# Side-chain replacements in a minibinder against a Microlunatus Hpt domain-containing protein

The target is an Hpt domain-containing protein from Microlunatus.

Target sequence: MGEHDAMMARFVHDYLELLDHRVSSIRHHLDQRNFMTAHVALLSLESTSVMVGAEELASAAGRLREAVEEGERDEVDDLMADVAGEAERTREQLGEGGTAPRADQPEP

Starting binder sequence: MASIKEILKDLIKFFEERIDKVDEILKELDAGDPKFENLSKEEKKDLKKELKVQKKAWKEFIDFLKAEL

The two are predicted to dock like this:
Amino acid sequence: MGEHDAMMARFVHDYLELLDHRVSSIRHHLDQRNFMTAHVALLSLESTSVMVGAEELASAAGRLREAVEEGERDEVDDLMADVAGEAERTREQLGEGGTAPRADQPEP
Amino acid sequence: MASIKEILKDLIKFFEERIDKVDEILKELDAGDPKFENLSKEEKKDLKKELKVQKKAWKEFIDFLKAEL
Repeated sequence: MGEHDAMMARFVHDYLELLDHRVSSIRHHLDQRNFMTAHVALLSLESTSVMVGAEELASAAGRLREAVEEGERDEVDDLMADVAGEAERTREQLGEGGTAPRADQPEP
Repeated sequence: MASIKEILKDLIKFFEERIDKVDEILKELDAGDPKFENLSKEEKKDLKKELKVQKKAWKEFIDFLKAEL
């Protein structure tokens, strides 16, 4: 395994470790009408999702970021739901290849 | 079909542009831009911290990509 594989594994690990916090933070900032803070958090989520190859989440985060940037308040709730849904799918997709041992006790 | 080298260069450009956006936001925060007037002192501090952390991570990823060229 080369330095490339080790670096990518670290980027993915760090991404997954922070994913729930980033999504919750974005929702909190939007609920508080802190739109510029939400915009920054969305820029981070979008770009880091590109970094790990999570294309669907990157697209969802980008659409919400653009709506926030343009002041399109009517779409924010639906776009936030898209981000949350794509984050859940991304966690499952990337986490299934992760380090979670489940040999003896699978949850239905 | 894009080569691996072209893909890496496009990614580097993407993150360089994101770093430029962050640098612009940091300058606006330091200058007291009105679009941030609704943020408290603590919120501005947290935002700048988050931006600096993100910028550092993207610079590291750019270095990783350049090493692959």

All structures and binding effects here are model predictions, and experiments might tell a different story.

## K35→Q and E68→G

Both binder residues sit in loops, K35 against target M36 and E68 against target H4. The predicted effect is neutral, and the starting design remains the running best. Q35 still rests on target M36, while G68 has no lasting contact. Apparently neither the lysine's charge nor the glutamate's contact matters much.

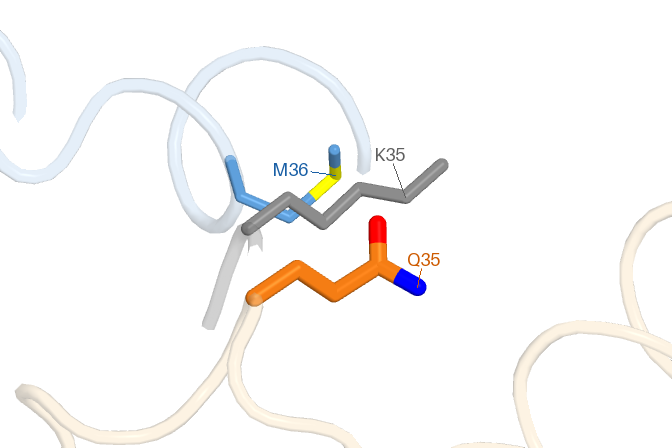
K35→Q beside target M36, with the old side chain in gray, the new one in orange and target residues in blue. Each close-up shows one of several predicted models, with close polar atoms joined by dashes; the text follows the consensus of the predictions, so the two can differ.

## F15→Y, Q54→L and A57→W

F15, on the binder's first helix, lies against target S47, V50 and M51. On the second helix, Q54 hydrogen-bonds to target R22 and T48 and leans on S44, while A57 has no steady partner. The predicted effect is strongly negative, and the mutant cannot be placed reliably on the target. A buried hydroxyl, lost hydrogen bonding or the bulk of tryptophan could each be responsible.

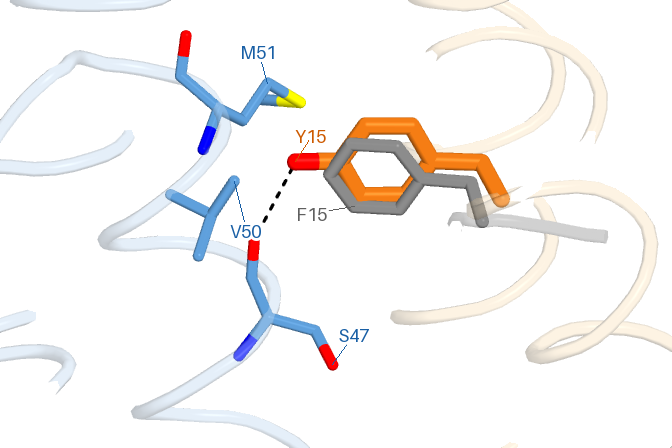
F15→Y with target S47, V50 and M51.

## K21→A and F64→V

K21, on the first helix, holds its charge near the like charge of target R65. F64, late in the second helix, spreads across target H4, M7, M8 and F11. Replacing both has essentially no predicted effect, so neither change is kept. A21 grazes target L43, and V64 reaches only target H4. Relief of repulsion may offset the lost packing, or both changes may simply be minor.

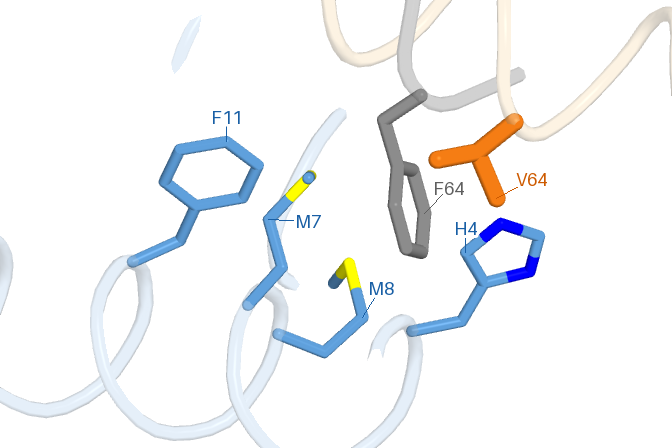
F64→V beside target H4, M7, M8 and F11.

## L39→H, L47→Q and Q54→Y

Binder loop residue L39 brushes target N34 and T37. On the second helix, L47 covers target T37 and V40, and Q54 bonds to target R22 and T48. This mutant has a large negative predicted effect and no dependable binding geometry. Glutamine is probably a poorer neighbour than leucine for the methyl groups of target V40, and tyrosine may be too large for position 54.

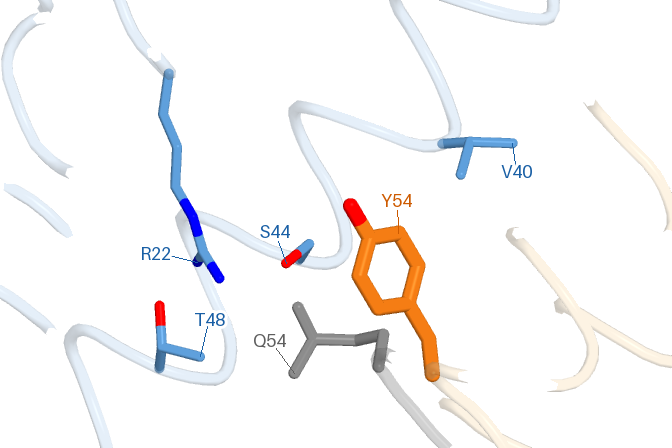
Q54→Y among target R22, V40, S44 and T48.

## R18→H and E43→R

From the first helix, R18 lies along target L43, forms a salt bridge with E46 and hydrogen-bonds to S47, though target R65 is close by. Binder E43, on the second helix, only skims target N34. The prediction is sharply negative, with no settled placement of the binder. I suspect position 18, since histidine is short and mostly uncharged, but the charge reversal at 43 could contribute.

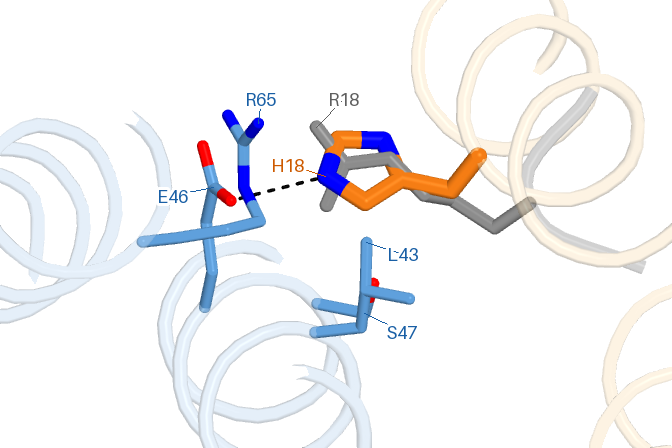
R18→H with target L43, E46, S47 and R65.

## R18→E, K21→M and F61→Y

Binder R18 pairs with target E46, and K21 sits near target R65. F61, on the second helix, nestles against target F11 and M51. Together the replacements are predicted to be strongly negative, leaving no trustworthy complex to inspect. Glutamate at 18 would turn attraction to target E46 into repulsion, and tyrosine at 61 would bring a hydroxyl into a greasy patch. Either could outweigh any relief near target R65.

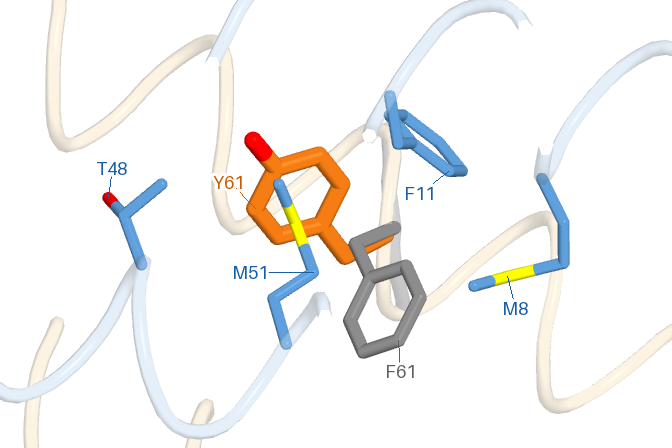
F61→Y overlaid on the earlier design's pose, with target M8, F11, T48 and M51.

## Q54→L and F64→I

In the running best, Q54 offers its amide to target R22 and T48, while F64 covers the target's H4, M7, M8 and F11. The predicted effect is negative by a wide margin, and the binder's position becomes uncertain. Since valine at 64 is tolerated alongside K21→A, suspicion falls on Q54→L. Leucine is about the size of glutamine but cannot hydrogen-bond to the polar groups it would cover.

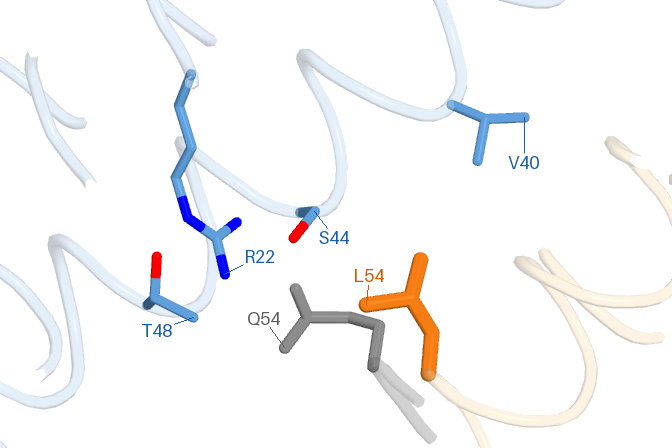
Q54→L beside target R22, V40, S44 and T48.

## V22→T and E68→Q

Binder V22, on the first helix, makes no steady contact with the target, and E68 rests on target H4. The mutant comes out neutral in the prediction and is not carried forward. T22 likewise stays out of contact, and Q68 just brushes target H4. Both replacements roughly preserve shape away from the centre of the interface, which probably explains the tolerance.

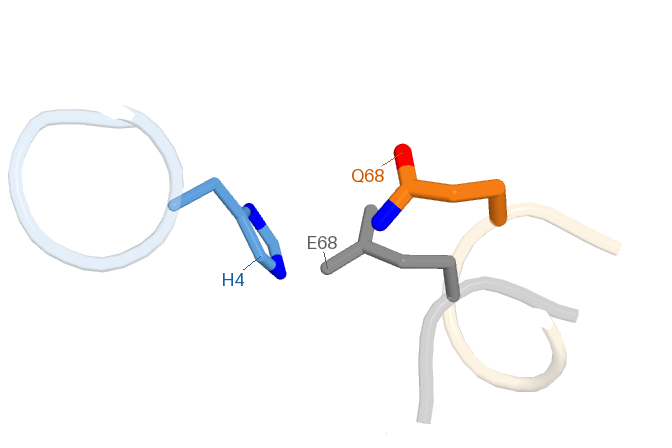
E68→Q next to target H4.

## L11→K, L47→E and E60→V

L11, on the first helix, grazes target V50. On the second, L47 sits on target T37 and V40, and E60 forms a salt bridge with target R10. Here the predicted effect is negative. K11 lightly touches target V50 and E55, E47 keeps only a glancing contact with target T37 and V40, and V60 trades the salt bridge for packing against target M7 and F11. That new packing seemingly fails to pay for the lost ion pair and for charges where leucines were.

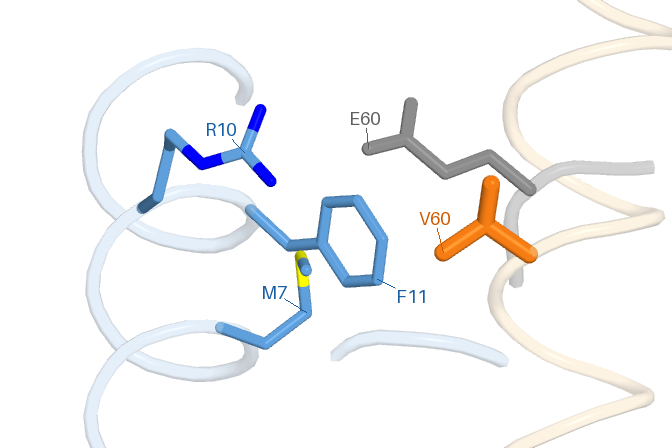
E60→V with target M7, R10 and F11.

## Q54→L, E60→L and F64→I

All three positions lie on the second helix, where Q54 bonds to target R22 and T48, E60 pairs with target R10, and F64 covers the patch around target M7. A strongly negative predicted effect follows, without a credible bound arrangement. Q54→L and F64→I fare similarly as a pair, so adding leucine at 60 evidently does not rescue them.

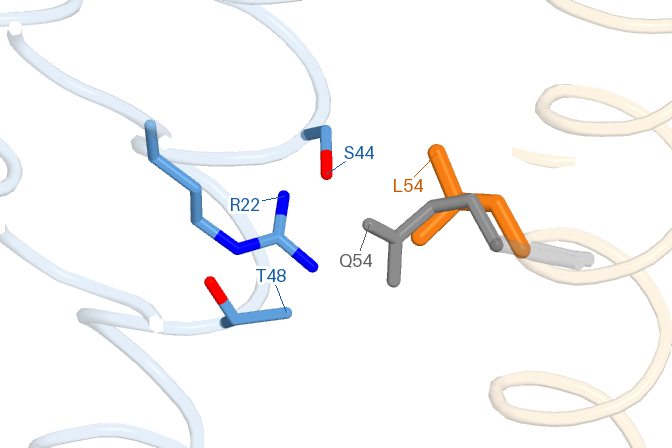
Q54→L with target R22, S44 and T48.

## F15→Y and E43→L

The ring of binder F15 sits over target S47, V50 and M51, whereas E43 hardly reaches target N34. The effect is predicted to be heavily negative, and the new contacts cannot be read reliably. Both mutants containing F15→Y behave this way, which suggests that the site has no room or partner for a hydroxyl, although neither isolates that replacement.

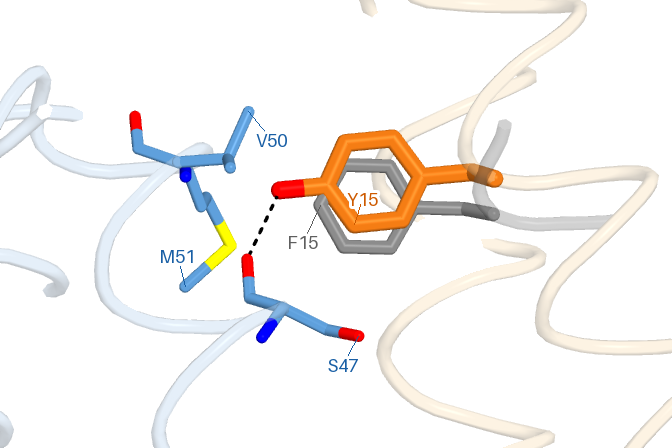
F15→Y beside target S47, V50 and M51.

## L47→V, F61→D and F64→Y

Along the second helix, L47 meets target T37 and V40, F61 meets target F11 and M51, and F64 meets target H4, M7, M8 and F11. The predicted effect is large and negative, with no well-defined complex. Aspartate at 61 is the likeliest cause, because burying a carboxylate against phenylalanine and methionine is costly. The shorter side chain at 47 and the hydroxyl at 64 may add to that.

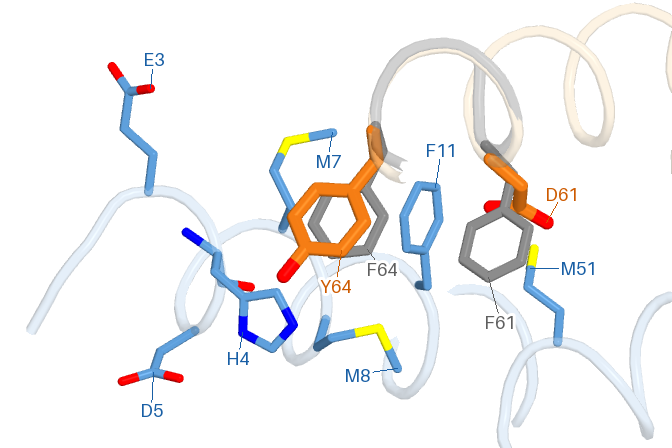
F64→Y and F61→D overlaid on the earlier design's pose, with target residues including H4, M7, M8, F11 and M51.

## R18→Y, K21→Y and K35→Y

Three basic binder residues become tyrosine: R18, which engages target L43, E46 and S47; K21, near target R65; and K35, on target M36. The prediction is again strongly negative, and the binder finds no convincing position. Every mutant that replaces R18 shares this outcome. Each carries other changes, but the pattern points to a need for arginine's reach and charge opposite target E46.

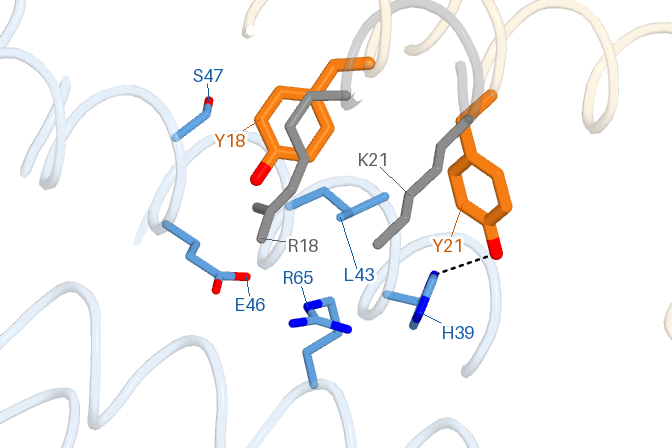
R18→Y and K21→Y with target H39, L43, E46, S47 and R65.

## L39→Y, L47→E and L51→A

Binder L39 skims target N34 and T37, while L47 and L51, a turn apart on the second helix, both press on target V40. Replacing these leucines has a severely negative predicted effect and leaves the binding mode unresolved. With a charge at 47 and only a methyl group at 51, target V40 would probably lose much of its hydrophobic cover.

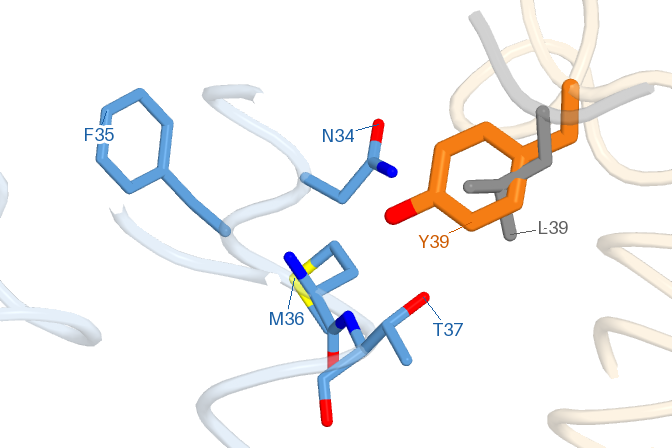
L39→Y overlaid on the earlier design's pose, beside target N34, F35, M36 and T37.

## L39→M and E60→I

L39 makes only light contact with target N34 and T37, and E60 has its salt bridge to target R10. The predicted effect is strongly negative, with no reliable placement, so the starting design is still the running best. Losing the salt bridge may contribute, but the mutant containing E60→V loses it too and suffers less. The contacts do not explain an effect this large.

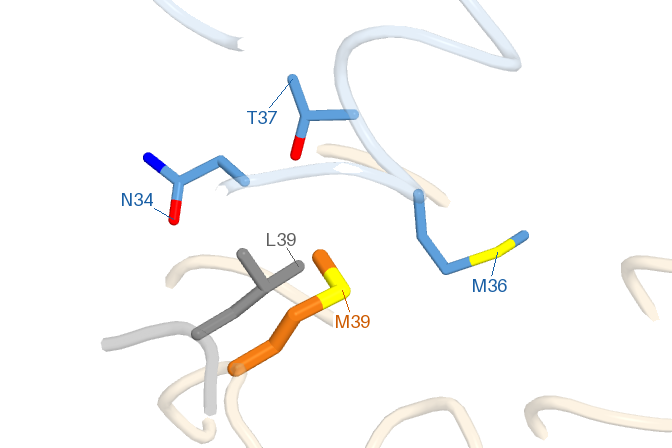
L39→M near target N34, M36 and T37.

## K27→A, K35→Q and W58→Y

K27, on the first helix, has no steady target contact, and K35 rests on target M36. W58, on the second helix, lies against target S44 and S47. The predicted effect is positive, and this mutant becomes the running best.

A27 stays out of contact and Q35 keeps target M36. Y58 hydrogen-bonds to target S47 and packs against both S47 and M51. Nearby, binder Q54 gives up its bonds to target R22 and T48 and bonds to the backbone of target V40, while binder F14 loses contact with target S47. W58→Y is the plausible driver, since a smaller ring with a hydroxyl suits a surface of serine and methionine, but its share cannot be separated from the others.

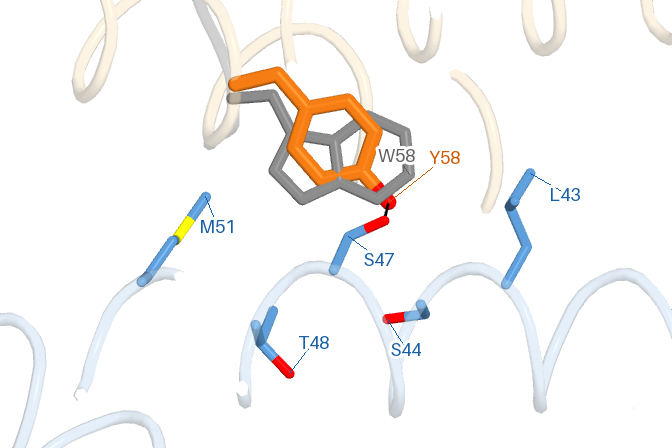
W58→Y among target L43, S44, S47, T48 and M51.

## A57→V and E68→P

In the new running best, A57 just reaches target M51, and E68 both rests on and hydrogen-bonds to target H4. This pair also has a positive predicted effect, and both replacements join the running best. V57 now packs against target M51. P68 only grazes target H4, but binder L69 settles against that histidine. Valine may fill a small gap and proline may steer the tail of the chain, and either could account for the gain.

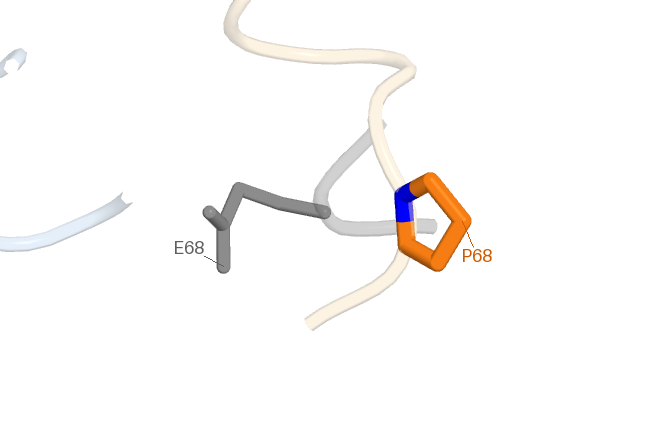
E68→P, with no target residue near enough to be drawn.

## L39→M and V57→W

Binder L39 brushes target T37, and V57 sits against target M51. Compared with the running best, the predicted effect is negative, so neither replacement is kept. M39 touches target T37 just as lightly, while W57 spreads over target D14, L18, T48 and M51, and binder K21 is no longer close to target R65. These look like gains, so the contacts alone do not explain the result. The indole may crowd the site or shield target D14 from water, or the cost may lie with methionine at 39, which also appears in an earlier negative mutant.

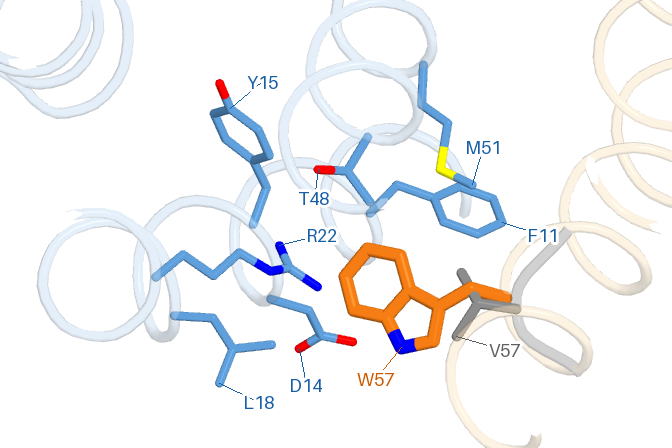
V57→W with target F11, D14, Y15, L18, R22, T48 and M51.

## The final design and what the target favors

The overall best carries K27→A, K35→Q, A57→V, W58→Y and E68→P. Relative to the start, their combined predicted effect is strongly positive, and the interface is modelled with confidence.

Final binder sequence: MASIKEILKDLIKFFEERIDKVDEILAELDAGDPQFENLSKEEKKDLKKELKVQKKVYKEFIDFLKAPL

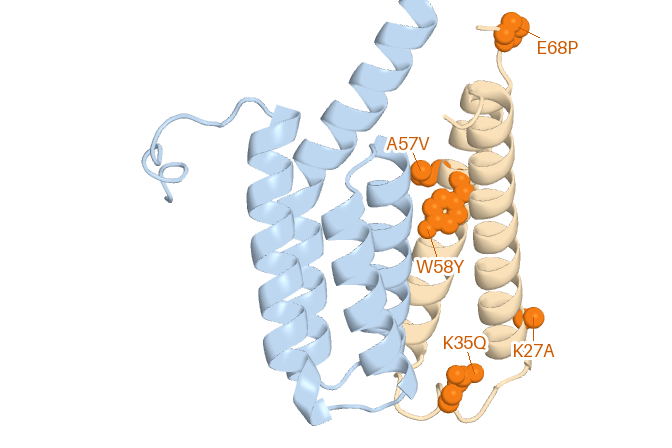
The whole final complex, with the target in pale blue, the binder in pale orange and the side chains that differ from the start as orange spheres.

The predictions favor a binder that covers the target's exposed hydrophobic side chains. Binder F14 and F15 meet target V50, with F15 also reaching M51. Binder F61 spans target F11 and M51, and F64 covers the patch around target M7 and M8, though valine is tolerated there in one combination. Leucines at 47 and 51 enclose target V40, and binder F36 rests on target M36.

Between these patches, the predictions favor well-placed polar groups: arginine at 18 for target E46 and S47, glutamine at 54 to hydrogen-bond beside target S44, and tyrosine at 58 for target S47. A modest hydrophobic residue such as valine suits position 57, while binder positions 22, 27, 35 and 68 appear more forgiving.

Because the replacements come in groups, what to avoid is an inference. The predictions disfavor designs that lose R18, put leucine or tyrosine at 54, add a hydroxyl at 15, or make 47 or 61 more polar. Mutants that alter L39 or E60 also fare poorly, for less clear reasons, as do those with tryptophan at 57, even when it touches more of the target.